A nanobody against K14165 from Mytilus

A phenylalanine on a helix marked this site on the Mytilus protein K14165, with nonpolar side chains nearby and a loop bearing prolines and glutamates alongside. All structures and binding effects here were computed, and none was measured.

Target sequence: MSFVSQFAQLTDFLYLSSAFAITRERLLDFRITHIINCTLEAPSPNELEIKTTFLQIGDNPQSRLDEYFDKVADEINDVVMQGGNVLVHCLGGVSRSSTICIAYLMKHKKMKLKEAHDFVKSKRRIIRPNIGFWEQLVNYERKLFGSNTVNLIETSTGLIPDIYSDQTKNML

Starting nanobody: EVQLVESGGGLVQAGGSLRLSCAASGSTISNSIVGWYRQAPGKQRVVVASIVPDGWTSYSNSVKGRFTISRDNAKNTVYLQMNSLKPEDTAVYYCWLFTETLRDYWGQGTQVTVSS

Modelled complex:
């Protein structure tokens, strides 16, 4: 019911959540074999034989999450090819972890940025990458596909992605 | 309203120990992520230690083995035991609480000064 407790299933093997959703019972129930921890501030389990990759990154526009896009997207893909299940999380499951999931979908499922974002948002309604991560995703889309489905636009309150032009639908 | 009140800071010689306490009211720490940040003069506030409801803990590399985070759910209080203190541990230490509504709250901060 609550977004805080949701393990959002993005694919047969890929999950997105906040740090709050991570319990021993849920990790076992969902057969999670790998965790991508996109925080400096949230602990990971150390007694469940789950492999954890730490992207020790803060949730601010200056953080260079794009340095991880290829490496982590490939890691997720490799885990799937070996039959594993991956949980990607940050503190709130809103900005850092959703950005990583979008990058994976773009690289390995060949989804363009608008499609990948809309897909993840359909599974977890509260996602909202920060503006720096949007810039990084826009650049990544151009790298992968040679064109863009999302552009950044200037507004009175700052730079936003054009898909957010209807602000009444955003939770935050 | 959620309030976090730190105590236990002060001046201590290098190699000494301090125990910080953070009493929470208006929210229950047992179902929250709680932790300690610190801010040295002229630097950004950074995480030092944290604990999740299931009891898993995390520490920054600079304090591993020297600092221990713990909590007493019955007293709604989180602690930071700081041993083998170094001058570089000098900072304002902030209690931090992150609730299931995805909101964070901060204490007023307590000064820790470690003299050589």
């Amino acid at each position: 019911m609550s977004f805080v407790s949701q393990f959002a299933q993005l694919t047969d093997f890929l999950y997105l959540s906040s740090a709050f959703a991570i319990t021993r019972e849920r990790l076992l129930d969902f057969r999670i074999t790998h965790i991508i921890n996109c925080t400096l501030e949230a602990p990971s389990p150390n007694e469940l034989e789950i492999k954890t990759t730490f992207l020790q990154i803060g949730d601010n526009p200056q953080s260079r999450l794009d340095e991880y896009f290829d490496k982590v997207a490939d890691e997720i893909n490799d885990v799937v090819m070996q039959g594993g299940n991956v949980l990607v999380h940050c503190l709130g499951g809103v900005s850092r972890s959703s950005t990583i999931c979008i990058a994976y979908l773009m690289k390995h499922k060949k989804m363009k940025l608008k499609e990948a974002h809309d897909f993840v948002k359909s599974k977890r309604r509260i996602i909202r990458p920060n503006i720096g991560f949007w810039e990084q995703l826009v650049n990544y889309e151009r790298k992968l596909f040679g064109s863009n489905t999302v552009n950044l636009i200037e507004t009175s309150t700052g730079l936003i992605p054009d898909i957010y032009s209807d602000q009444t639908k955003n939770m935050l | 309203e959620v309030q976090l009140v730190e105590s236990g800071g002060g001046l201590v010689q290098a190699g000494g120990s301090l125990r910080l306490s953070c009493a929470a009211s208006g929210s229950t720490i047992s179902n929250s992520i709680v932790g300690w940040y610190r801010q040295a003069p002229g630097k950004q506030r950074v995480v030092v230690a944290s604990i999740v409801p299931d009891g898993w803990t995390s520490y920054s590399n600079s304090v591993k083995g020297r600092f221990t985070i713990s909590r007493d759910n019955a007293k709604n209080t989180v602690y930071l035991q700081m041993n083998s203190l170094k001058p570089e541990d000098t900072a304002v230490y902030y209690c931090w609480l992150f609730t299931e509504t995805l909101r964070d709250y901060w204490g007023q901060g307590t000064q820790v000064t470690v003299s050589s």

Numbering ran sequentially along each chain, without an antibody scheme. Initially, the nanobody's I33 and F98 lay against that phenylalanine, target F20, while its CDR2 and framework V47 met the target loop from L40 to E47. Each step was compared with the working design, the best up to that point.

The first step, S to E at position 58 in CDR2, had a strongly negative predicted effect. Serine had rested against target P43, whereas the variant had no reliable pose. A longer, charged side chain may fit poorly beside that proline.

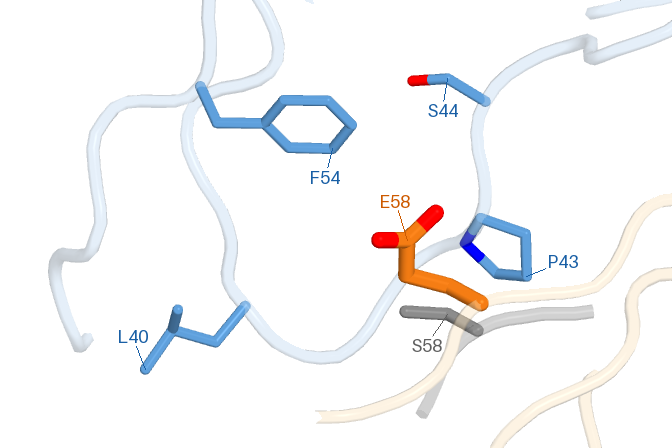
S to E at 58 near target L40, P43, S44 and F54, with the old side chain gray, the new one orange and target residues blue. Throughout, dashed lines are the polar contacts of just the one model drawn; the text goes by what most predictions agree on, which may be fewer bonds.

Next came W to N at position 56, T to W at 99 and E to Y at 100, and the modelled interaction became much weaker. No dependable pose emerged. W56 had covered target I22, T23, R24, P45 and E47 and hydrogen-bonded to E47. Asparagine could hardly replace that surface, though the two CDR3 substitutions may also have contributed.

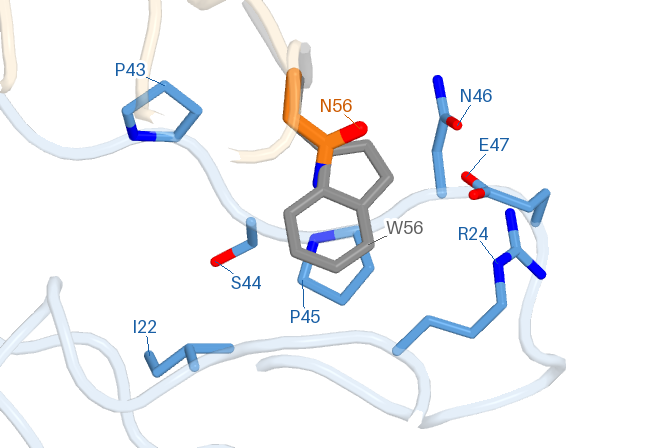
W to N at 56, overlaid on the earlier pose, near target I22, R24, P45 and E47.

With N to D at position 31, S to N at 32 and E to L at 100, the nanobody was predicted to bind more tightly. The two CDR1 positions still only grazed target F20. Glutamate had lain against target V4, and leucine reached both V4 and F20. Binder I33 also gained target L91, while D54 lost a hydrogen bond to the target's R24 backbone. Leucine plausibly suited this nonpolar patch, but its effect was not isolated. All three substitutions entered the working design.

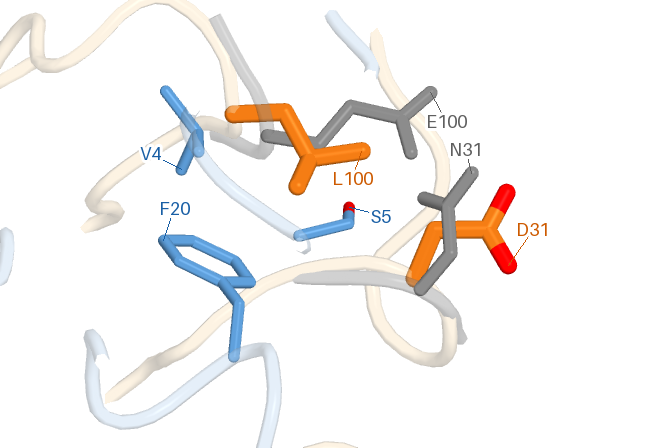
E to L at 100 and N to D at 31, with target V4, S5 and F20.

Combining P to W at position 53, F to Y at 98 and L to R at 100 was computed to be highly unfavorable. The variant could not be placed with confidence. P53 had skimmed target F20, F98 had contacted F20 and L91, and L100 had met V4 and F20. Added bulk, a hydroxyl or a charge could each have disturbed this cluster.

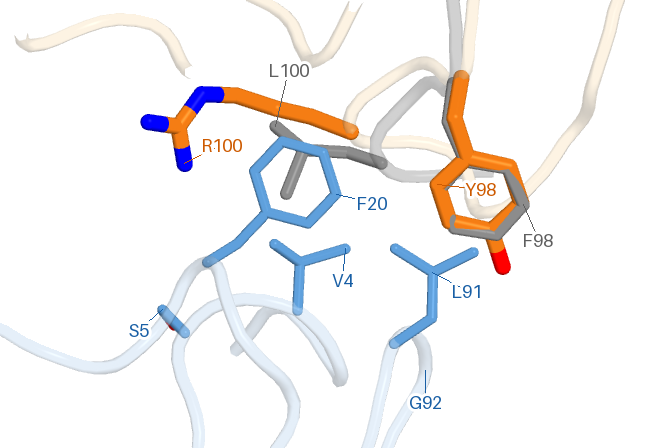
F to Y at 98 and L to R at 100, near target V4, F20 and L91.

T to D at position 99 with R to Q at 103 left predicted binding essentially unchanged. Either residue at 99 only brushed target F20, and neither at 103 made a lasting contact, consistent with peripheral roles. The pair was not kept.

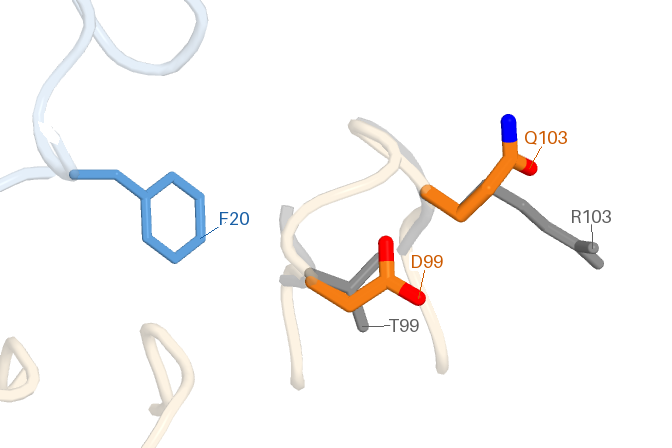
T to D at 99 and R to Q at 103, with target F20.

The predicted effect of S to D at position 50, F to T at 98 and T to I at 99 was sharply negative. No trustworthy pose remained. S50 in CDR2 had hydrogen-bonded to the backbone of target E41, so aspartate may have put like charges together. Threonine also removed the ring that had met target F20 and L91.

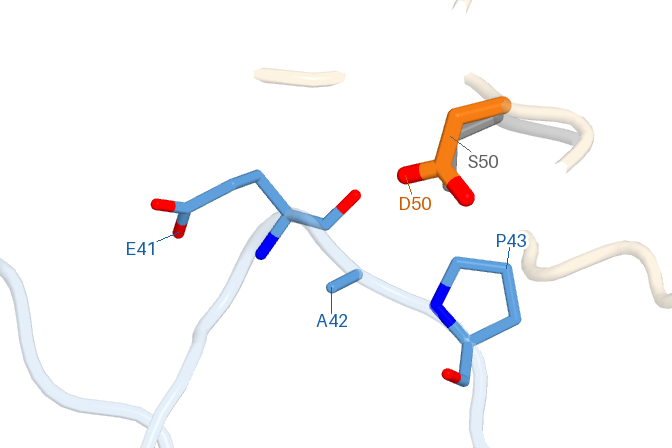
S to D at 50, overlaid on the earlier pose, beside target E41, A42 and P43.

L to F at position 102 in CDR3 made the modelled interaction far weaker. Phenylalanine retained leucine's contact with target V4 and added S18, G92 and I126, but binder I33 lost target L91. The larger ring may have shifted the nanobody, gaining contacts at the expense of fit.

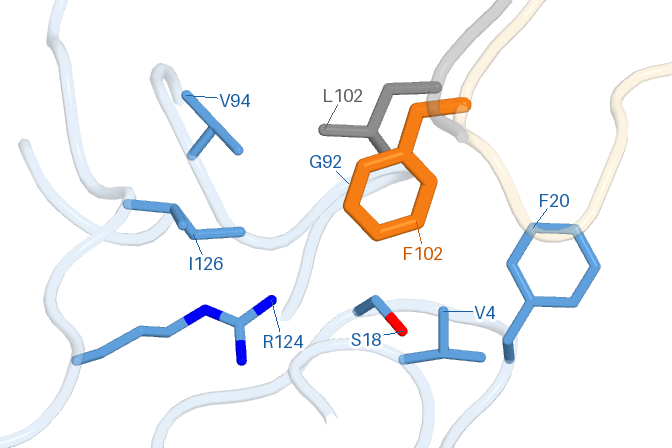
L to F at 102 among target V4, S18, G92 and I126.

With S to R at position 50 alone, the design was predicted to bind much more weakly. Serine's bond to the target's E41 backbone gave way to an uncertain pose. Although arginine complements glutamate in charge, it probably lacked room here.

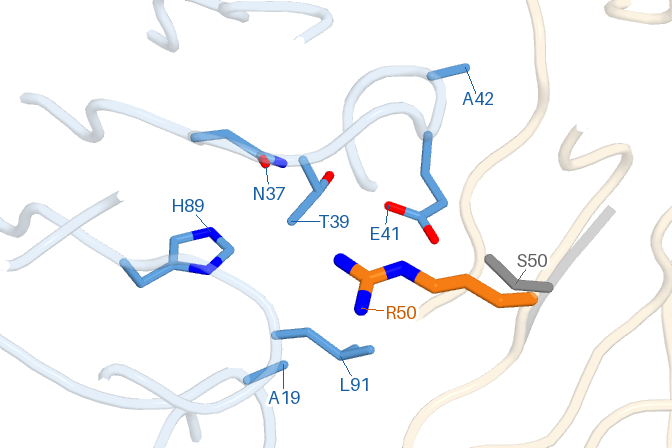
S to R at 50 near target N37, T39, E41 and H89.

Pairing S to D at position 50 with S to K at 58 was computed to be very unfavorable. The serines had met target E41 and P43, respectively, and their charged replacements yielded no convincing pose. Either could have disrupted the close approach to this loop.

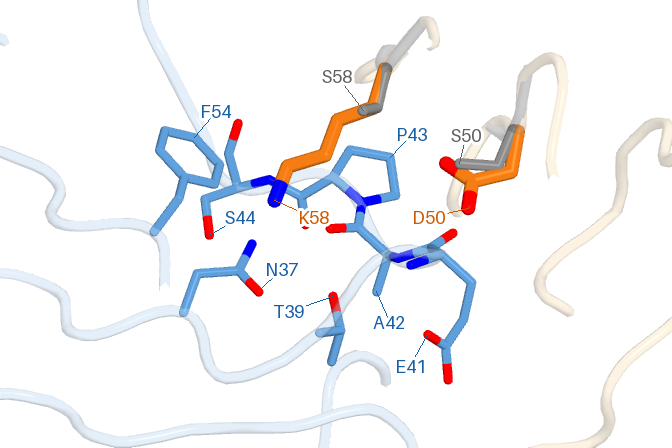
S to D at 50 and S to K at 58, overlaid on the earlier pose, near target E41, P43 and S44.

For S to T at position 50, P to H at 53 and F to Y at 98, the predicted effect was strongly negative. Threonine kept the backbone bond to target E41 and pressed against that residue. Histidine made fuller contact with target F20 and bonded to its backbone, tyrosine retained F20 and L91, and binder W56 gained target P43. These contacts did not explain the loss.

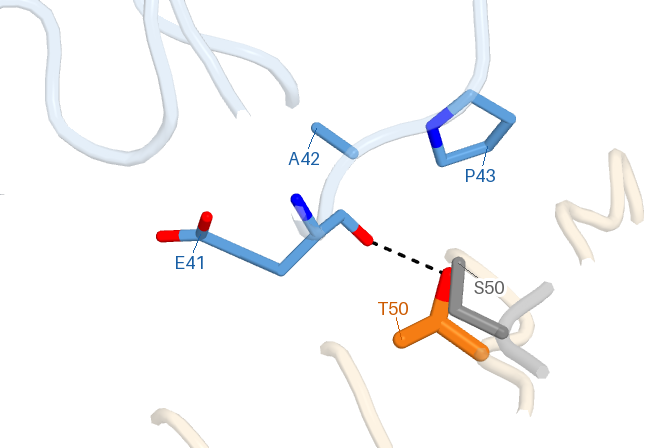
S to T at 50 beside target E41, A42 and P43.

After S to G at position 58 and T to S at 101, the modelled interaction became stronger. Glycine only skimmed target P43, where serine had rested against it, and position 101 had no persistent contact before or after. Removing a side chain may have eased the approach to the proline, although the substitutions were not separated. Both were carried forward.

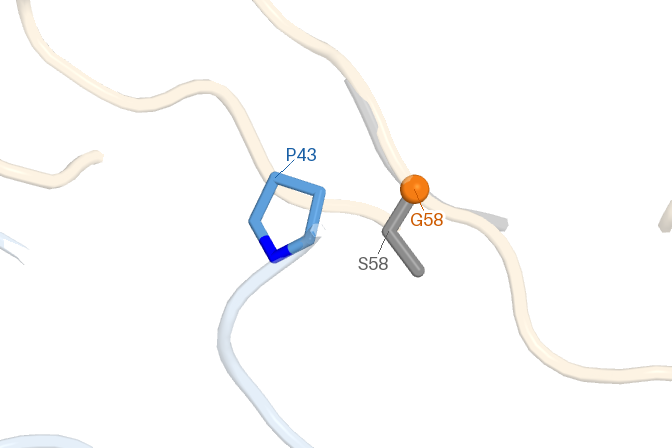
S to G at 58 beside target P43.

D to N at position 54 with T to Y at 57 was computed to be about neutral. In the working design, D54 touched target T23 and again bonded to the R24 backbone, whereas asparagine bonded to the I22 backbone instead. Position 57 still only grazed target P43, and binder I33 lost a contact with target A19. Neither substitution was retained.

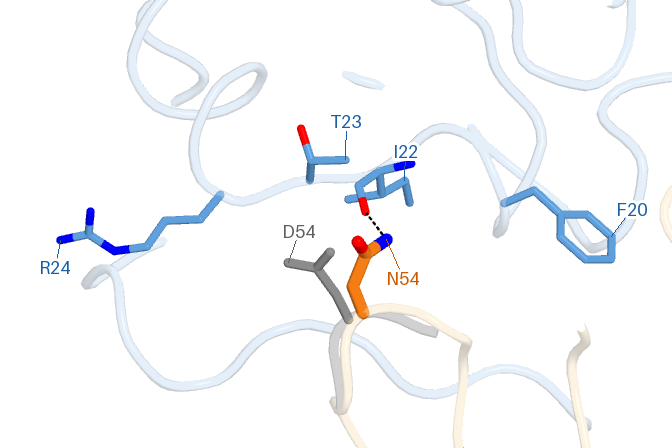
D to N at 54 near target I22, T23 and R24.

Changing G back to S at position 58, together with F to L at 98, gave a design predicted to bind far more weakly. Serine regained target P43, and leucine still met F20 and L91. Binder L102 gained target G92, but L100 lost V4. The smaller residue at 98 may have unsettled CDR3, though the returning serine could share responsibility.

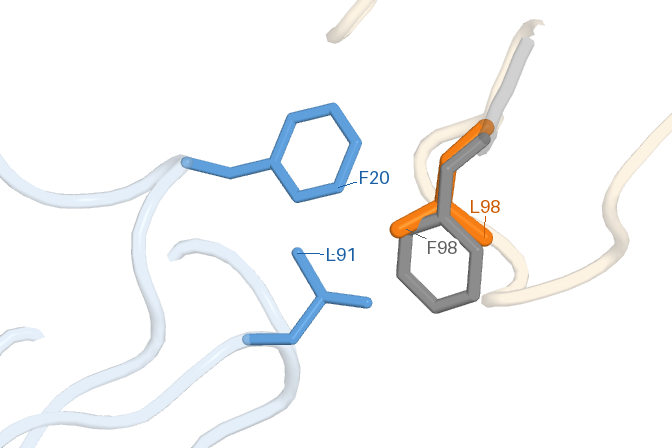
F to L at 98 with target F20 and L91.

D to A at position 54 had a positive predicted effect. Aspartate's contact with target T23 and bond to the R24 backbone disappeared, leaving alanine lightly touching I22. Perhaps a polar group here, whether aspartate or asparagine, cost more in lost hydration than its bond repaid. Alanine joined the working design.

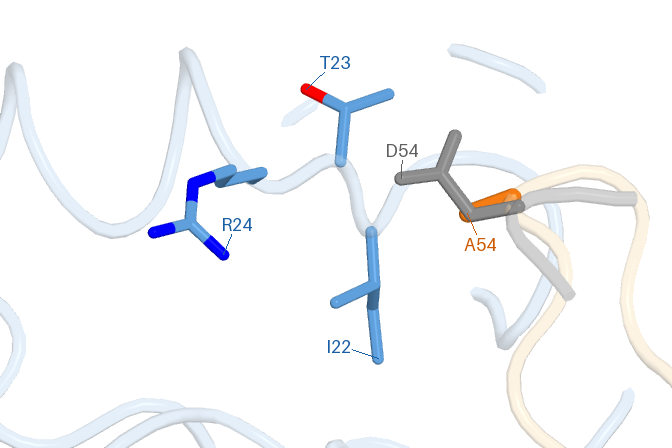
D to A at 54 near target I22, T23 and R24.

S to H at position 50 was computed to be strongly unfavorable. Histidine preserved the bond to the target's E41 backbone and added packing against E41, A42 and P43, but binder I33 lost target A19 and binder V47 lost target L40. The ring probably wedged the surfaces apart.

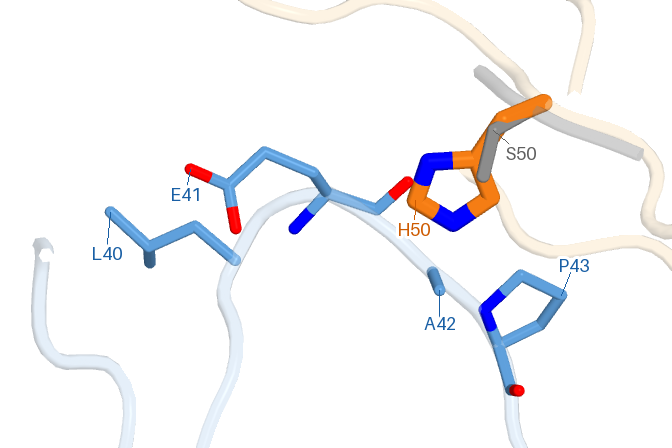
S to H at 50 beside target L40, E41, A42 and P43.

The best design carried D31, N32, A54, G58, L100 and S101. It had a confidently modelled interface and was predicted to bind much more tightly than the start.

Final nanobody: EVQLVESGGGLVQAGGSLRLSCAASGSTISDNIVGWYRQAPGKQRVVVASIVPAGWTGYSNSVKGRFTISRDNAKNTVYLQMNSLKPEDTAVYYCWLFTLSLRDYWGQGTQVTVSS

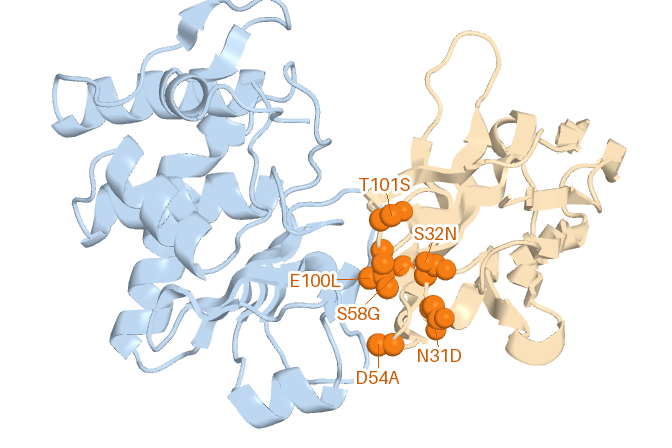
The final complex, with the target pale blue, the nanobody pale orange and side chains differing from the start as orange spheres.

For this target, the predictions favored nonpolar binder residues around target V4, F20 and L91, supplied by I33, P53, W96, F98, L100 and L102. Binder V47 and V52 lined the target's L40 to P43 stretch, and W56 spread a broad ring across target I22, T23, P45 and E47. Small side chains suited CDR2: serine at 50 for the backbone bond to target E41, alanine at 54 and, less certainly, glycine at 58. The predictions argued against bulk at 50 or 102 and charge at 50 or 58. Replacing W56 or F98 also looked risky, though both were changed only in combinations. Extra contacts alone did not signal tighter predicted binding.